# Fitting a minibinder to a strand edge and helix of CsgE

The binder covered an exposed strand edge on CsgE, a curli production assembly/transport protein from Salinibacter ruber, and reached across a neighboring helix lined with arginines and aromatic side chains. All structures and binding effects described here were computed, and only experiments could confirm them.

Target sequence: MKKGISVAGLIIDRTHSVIGRDFQDAFNDHWTEPEGVSSFTIRIDEQPLPQFGSKIQVSVEGTTLFQAQLRPEYQRIRKAARQAAARTRYYLQEFYEPREVY

Starting binder, 67 residues: MKKIIKIVEEDNILWVDVDDENDNVAAVIPKPDGTLVFLLTTEDSDEVIEAKSKEELIKLLEEILNQ

The predicted pose of the binder on its target:
Amino acid sequence: MKKGISVAGLIIDRTHSVIGRDFQDAFNDHWTEPEGVSSFTIRIDEQPLPQFGSKIQVSVEGTTLFQAQLRPEYQRIRKAARQAAARTRYYLQEFYEPREVY
Amino acid sequence: MKKIIKIVEEDNILWVDVDDENDNVAAVIPKPDGTLVFLLTTEDSDEVIEAKSKEELIKLLEEILNQ
Repeated sequence: MKKGISVAGLIIDRTHSVIGRDFQDAFNDHWTEPEGVSSFTIRIDEQPLPQFGSKIQVSVEGTTLFQAQLRPEYQRIRKAARQAAARTRYYLQEFYEPREVY
Repeated sequence: MKKIIKIVEEDNILWVDVDDENDNVAAVIPKPDGTLVFLLTTEDSDEVIEAKSKEELIKLLEEILNQ
């Protein structure tokens, strides 16, 4: 799975299945960098759910912002990814306090 | 159609399911003063909801989503 690094922050992709790959791709498609925020790390984690699919979690520096139990159903995966991206951007914009780096 | 709003606690995190066609949940963000913050995302806009309690959050979400 590919790992992304942006000027403002870092997205760590810990996904490994078709479900996770589709989620990561859709997350990246909907991702908009927050204004005035830097030095953040987003983690996307996947946990297998035998006989169902996968549990996907999105977090920022230990704060879990979104999770979903997803079947391999592309449209639901894409919808979940949009929600996760919007919530993560909002959290970073409003509640994340970047460190002073002078 | 009336949307059903559920708040559940899992792993010491409060989760809201506000989209009746999704199996997805999103975390409530607690402020240090106890205020609960939830970002309601729709296809057209994002709206910030602040509430003092889980019961108030459910009431606000029901009013917004079921008007």

## The strand edge and adjoining helix

The first variant combined Glu10Gln and Asp19His. Glu10 grazed the target's Lys55 and Gln67, while loop residue Asp19 had no lasting contact. The predicted strength of binding held about level, so the starting design remained the running best. Neither new side chain engaged the target.

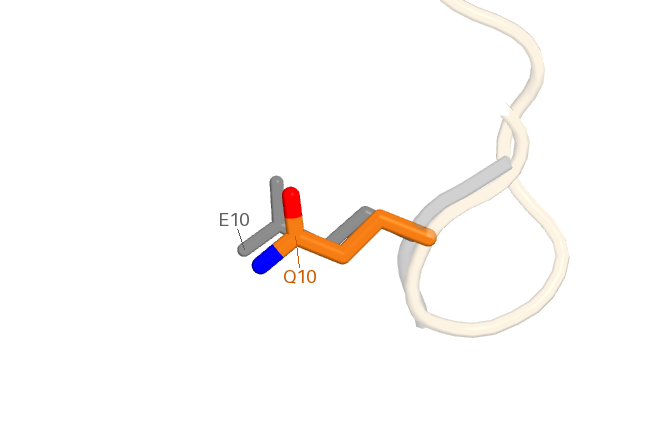
Glu10Gln, with the old binder superposed on the new pose and no target residue near enough to draw; close-ups show old side chains gray, new ones orange and target residues blue. Dashes in these pictures mark polar contacts in a single prediction; the discussion ignores those that don't recur across predictions.

Asn24Phe changed a residue in the binder's third strand that rested against the target's Phe66 and Ala80. Its computed affinity came out about even with the running best, and it was set aside. The ring lay against the target's Lys79 and Gln83 instead, apparently trading one patch for another.

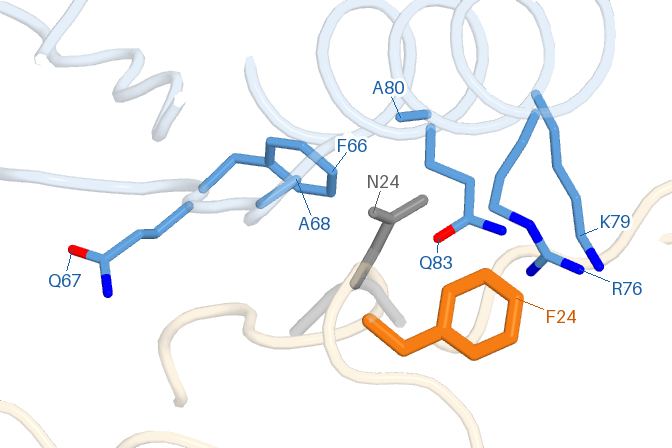
Asn24Phe among target residues including Phe66, Lys79, Ala80 and Gln83.

Next door, Val25Leu altered a residue that leaned on the target's Gln67 and paired with it backbone to backbone. This variant showed improved predicted binding and became the running best. Leucine made the same contacts, so they did not explain the gain, though its longer side chain may have covered Gln67 better.

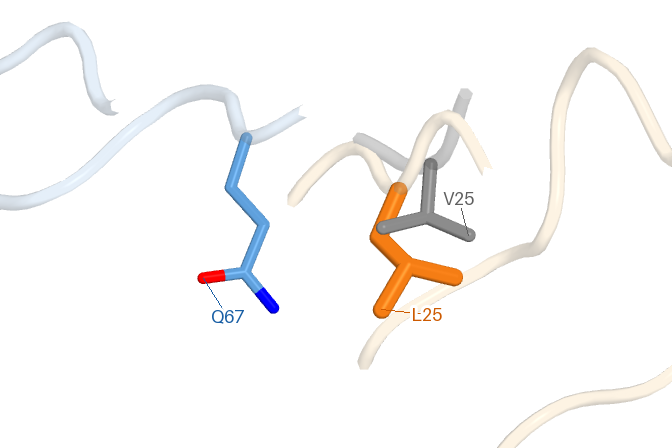
Val25Leu beside the target's Gln67.

Asn24Phe was then paired with Thr41Val. Asn24 now touched the target's Phe66 and hydrogen-bonded to Gln83, while Thr41, in the fifth strand, skimmed Arg82, Gln83 and Ala86. Given both mutations, the binder was expected to bind better, and both were kept.

This time Phe24 settled between the target's strand and helix, against Phe66, Ala68, Leu70, Arg76, Lys79 and Ala80. Val41 met Gln83, Ala86 and Arg87, with a backbone hydrogen bond to Gln83. The binder's Asp19 and Asp23 also formed salt bridges with the target's Arg76. Burying more nonpolar surface probably helped, but the phenylalanine had done little alone in the earlier background, and neither mutation could take sole credit.

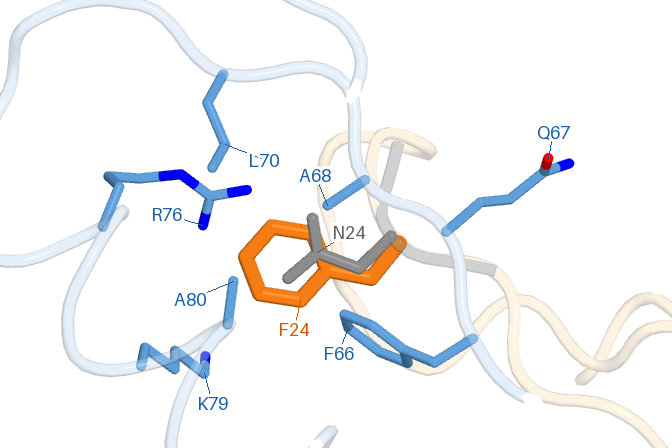
Asn24Phe with target residues including Phe66, Ala68, Leu70, Arg76 and Ala80.

## Around the target's arginines

Glu43Asp shortened a loop residue that only brushed the target's Arg82. With it, the target was predicted to be held about equally tightly, and the running best stood. Aspartate preserved both the charge and the glancing contact.

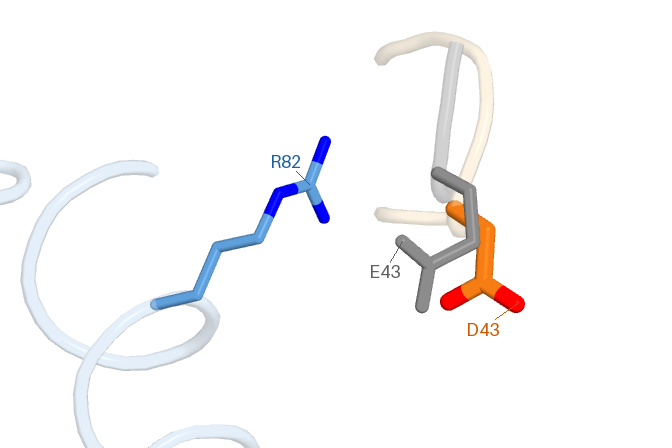
Glu43Asp near the target's Arg82.

Asp23Leu came with Ala26Gln. Asp23 paired with the backbone of the target's Gln69 and formed a salt bridge with Arg76, while Ala26 touched Arg87. The modelled binder underperformed the running best and was dropped. Gln26 reached the target's Phe66 as well as Arg87, but Leu23 lost both polar links, and the binder's Asp19 and Val41 also lost contacts. Removing an acid beside an arginine was a plausible cost, although crowding by the glutamine could have contributed.

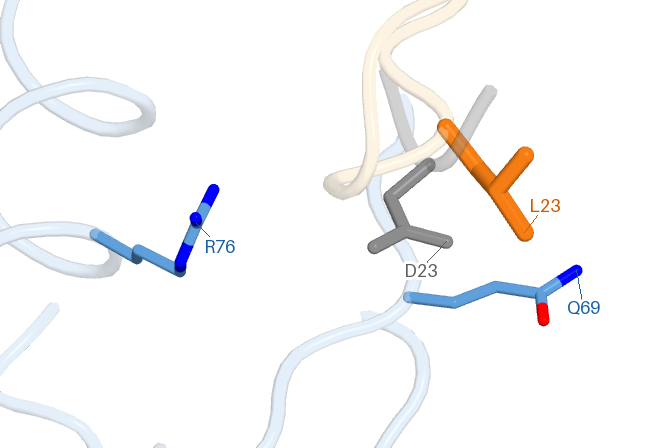
Asp23Leu beside the target's Gln69 and Arg76.

Phe38His replaced a fifth-strand ring lying against the target's Arg87. The predicted strength of binding shrank, so phenylalanine stayed. Histidine hardly reached the arginine, suggesting that its smaller, more polar ring made a poorer partner for that long side chain.

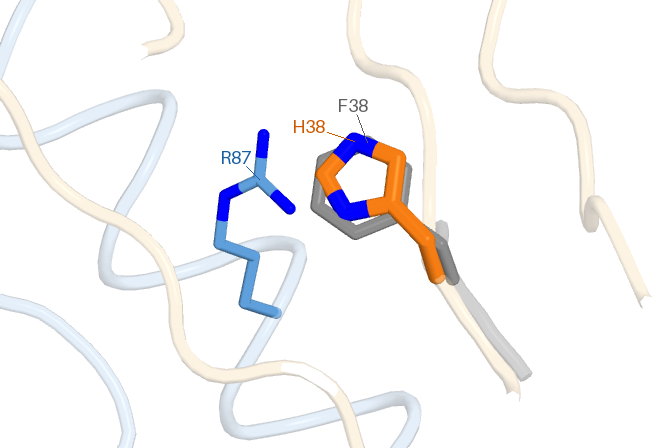
Phe38His next to the target's Arg87.

## Across the binder's sheet

Ile5Val, Trp15Phe and Asn22Pro arrived together. Only Trp15, in the second strand, had steady target contacts, with Thr64, Phe66 and Gln67. The computed affinity came out ahead of the running best, and all three were carried forward. Val5 stayed clear of the target, Phe15 touched only Thr64, and Pro22 grazed Arg76. The binder's Glu21 gained a salt bridge to the target's Lys79, while Asp19 lost its own to Arg76. These shifts offered no clear explanation.

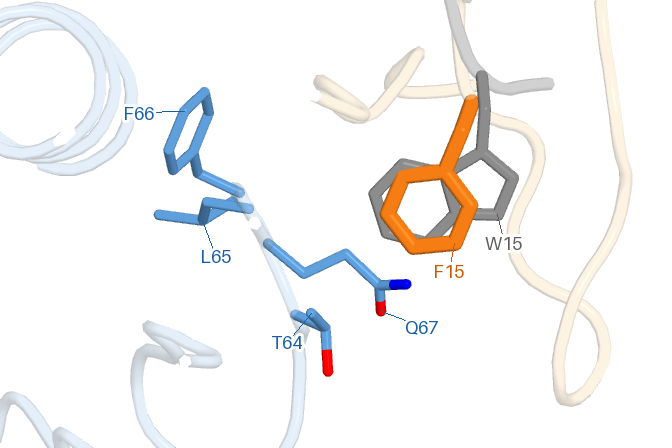
Trp15Phe with the target's Thr64, Leu65, Phe66 and Gln67.

Ala26Gly was combined with Ile29Leu. Ala26 touched the target's Arg87, and Ile29, in the fourth strand, sat against Tyr91 and Phe95. The variant showed improved predicted binding and became the running best. Gly26 made only faint contacts, whereas Leu29 added the target's Tyr90 to its partners and the binder's Lys31 came against Phe95. Leucine may have fitted this aromatic cluster better, or glycine may have let the surfaces settle closer.

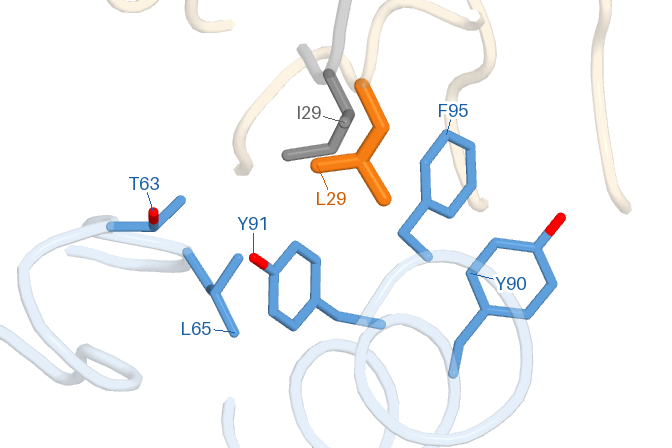
Ile29Leu with target residues including Tyr90, Tyr91 and Phe95.

Ile13Leu and Phe24Ile changed a second-strand residue touching the target's Thr64 and the ring lodged between its strand and helix. With these mutations the binder was expected to bind worse, and neither was kept. Leu13 added the target's Thr63, but Ile24 retained only Phe66. The shorter, branched side chain probably could not fill the ring's space, making it the likelier cause.

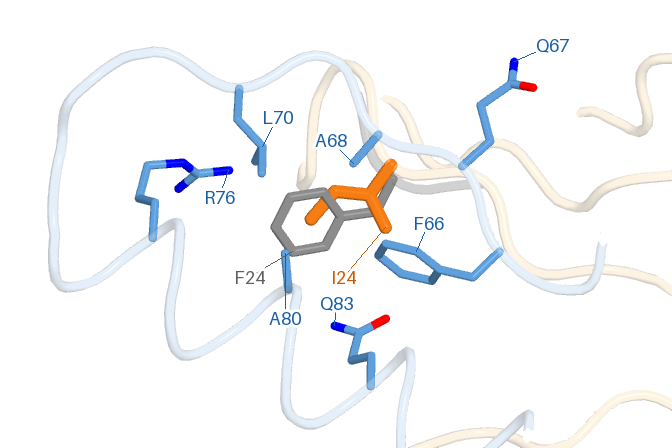
Phe24Ile with target residues including Phe66, Ala68, Leu70, Arg76 and Ala80.

Phe15Trp and Val41Thr restored two starting residues, replacing the phenylalanine against the target's Thr64 and the valine against Gln83 and Arg87. The target was predicted to be held far more weakly, and the pair was rejected. The complex could not be modelled reliably, so no new contacts could be read. Both residues had been accommodated earlier, hinting that their effects depended on the surrounding sequence.

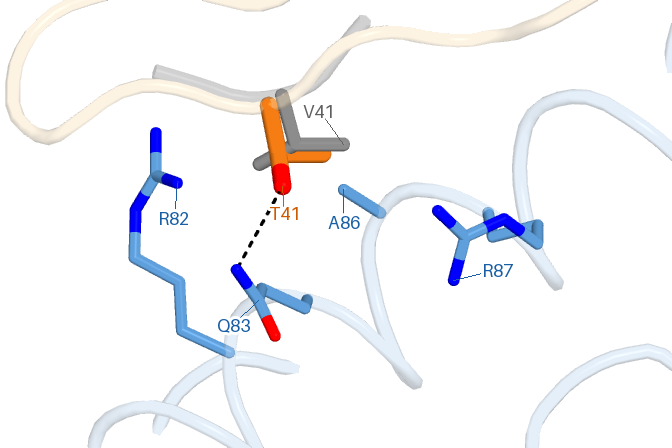
Val41Thr with the target's Arg82, Gln83, Ala86 and Arg87.

## The paired strand and the helix face

Another variant carried Ile13Gln, Leu25Tyr and Glu43Gln, at positions that respectively touched the target's Thr64, paired with Gln67 and skimmed Arg82. In the calculations it performed much like the running best, which stayed in place. Gln13 added a hydrogen bond to the backbone of Thr64, while Tyr25 and Gln43 kept their predecessors' contacts. These sites seemed tolerant, although opposing effects could have cancelled.

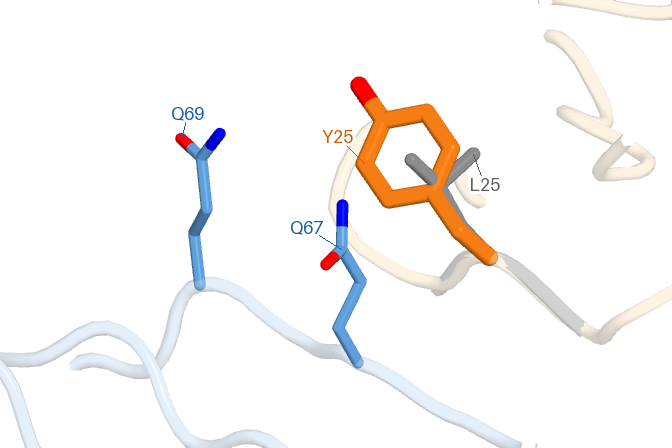
Leu25Tyr beside the target's Gln67 and Gln69.

Leu25Ala trimmed the side chain lying over the target's Gln67. The predicted strength of binding fell, and leucine was retained. Alanine only brushed the target's Phe66 and Gln67, and its backbone pairing disappeared, though the binder's Phe15 now reached Gln67. A larger side chain here probably helped secure the strand pairing.

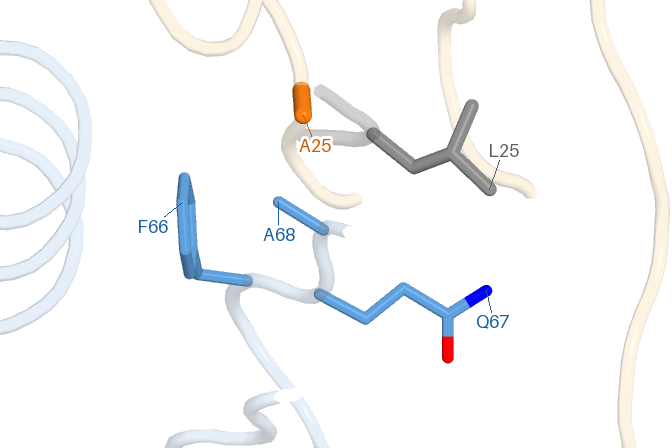
Leu25Ala with the target's Phe66, Gln67 and Ala68.

Leu39Ala cut back a fifth-strand residue nestled against the target's Ala86, Arg87 and Tyr90, with a backbone hydrogen bond to Arg87. Its computed affinity came out far behind the running best, so it was discarded. The hydrogen bond survived, but the side chain met only Tyr90, suggesting that leucine's nonpolar bulk mattered greatly.

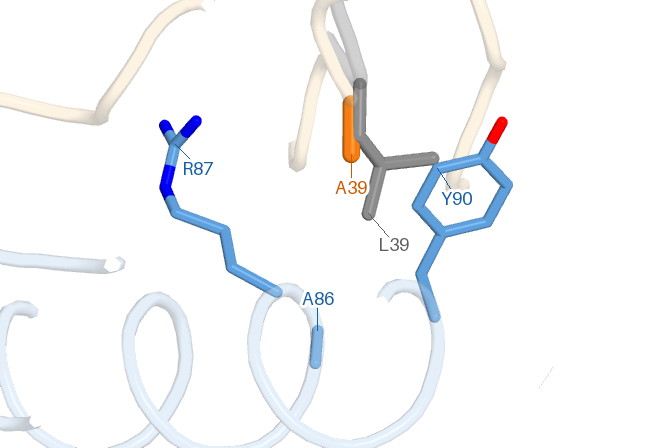
Leu39Ala facing the target's Ala86, Arg87 and Tyr90.

Leu25Ser and Leu39Tyr replaced both leucines, one over the target's Gln67 and the other against Ala86, Arg87 and Tyr90. The variant showed sharply reduced predicted binding and was not kept. Ser25 preserved the backbone pairing but lost the side-chain contact, while Tyr39 retained all of leucine's partners. The small serine may have left Gln67 poorly covered, and the tyrosine may have fitted badly despite its contacts.

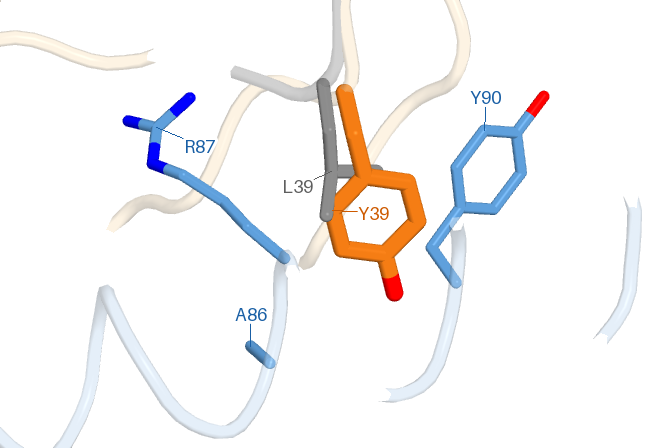
Leu39Tyr against the target's Ala86, Arg87 and Tyr90.

## The binder's periphery

Pro22Ala changed a loop residue that grazed the target's Arg76. The binder was expected to bind much as before, and proline stayed. Alanine made the same light contact, and the salt bridge from the binder's Glu21 to the target's Lys79 vanished at no evident cost.

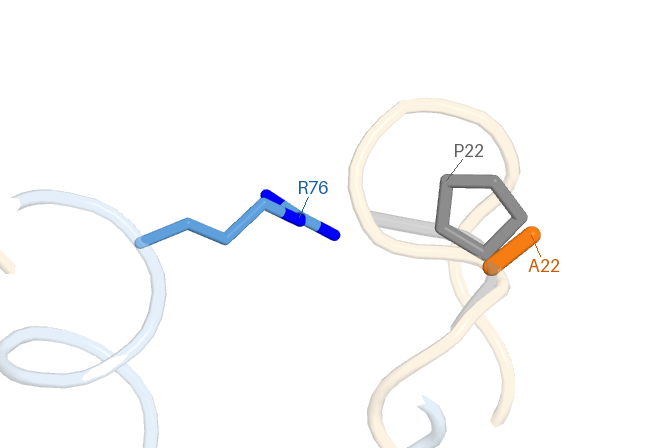
Pro22Ala near the target's Arg76.

Met1Ser altered the binder's amino terminus, which had no persistent target contact. The target was predicted to be held more tightly, and the mutation was adopted. Serine also stayed clear of the target, leaving the gain unexplained.

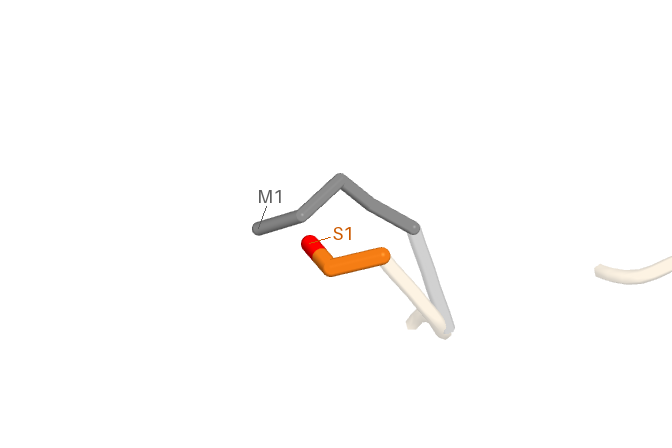
Met1Ser, with no target residue near enough to draw.

## What this surface favors

The Met1Ser variant was the best overall, also carrying Ile5Val, Trp15Phe, Asn22Pro, Asn24Phe, Val25Leu, Ala26Gly, Ile29Leu and Thr41Val. Its interface was modelled with confidence, and its predicted binding was far better than the starting design's.

Final binder: SKKIVKIVEEDNILFVDVDDEPDFLGAVLPKPDGTLVFLLVTEDSDEVIEAKSKEELIKLLEEILNQ

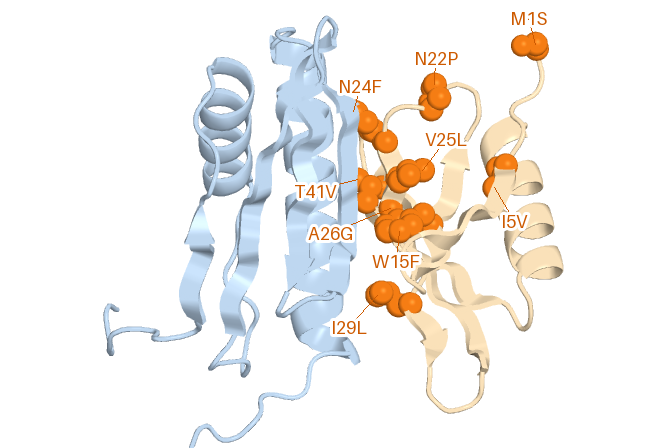
The final complex, with the target pale blue, the binder pale orange and side chains that differ from the start as orange spheres.

The predictions favored a binder that extended the target's sheet, pairing binder residues 23, 25 and 27 with the backbone of Gln69, Gln67 and Leu65. On the binder, they favored a substantial side chain such as leucine at 25, phenylalanine at 24 to fill the space between strand and helix, leucine at 39 against the helix, and phenylalanine at 38 against the target's Arg87. Leu29 by the target's aromatic cluster, Val41, Phe15, Gly26 and an acidic residue at 23 also suited the models, though each was tested only alongside other mutations.

The changes to avoid, on these predictions, were shrinking binder positions 24, 25 or 39, placing histidine at 38, and combining Trp15 with Thr41 in the later design. Loop positions 22 and 43 appeared to leave more freedom.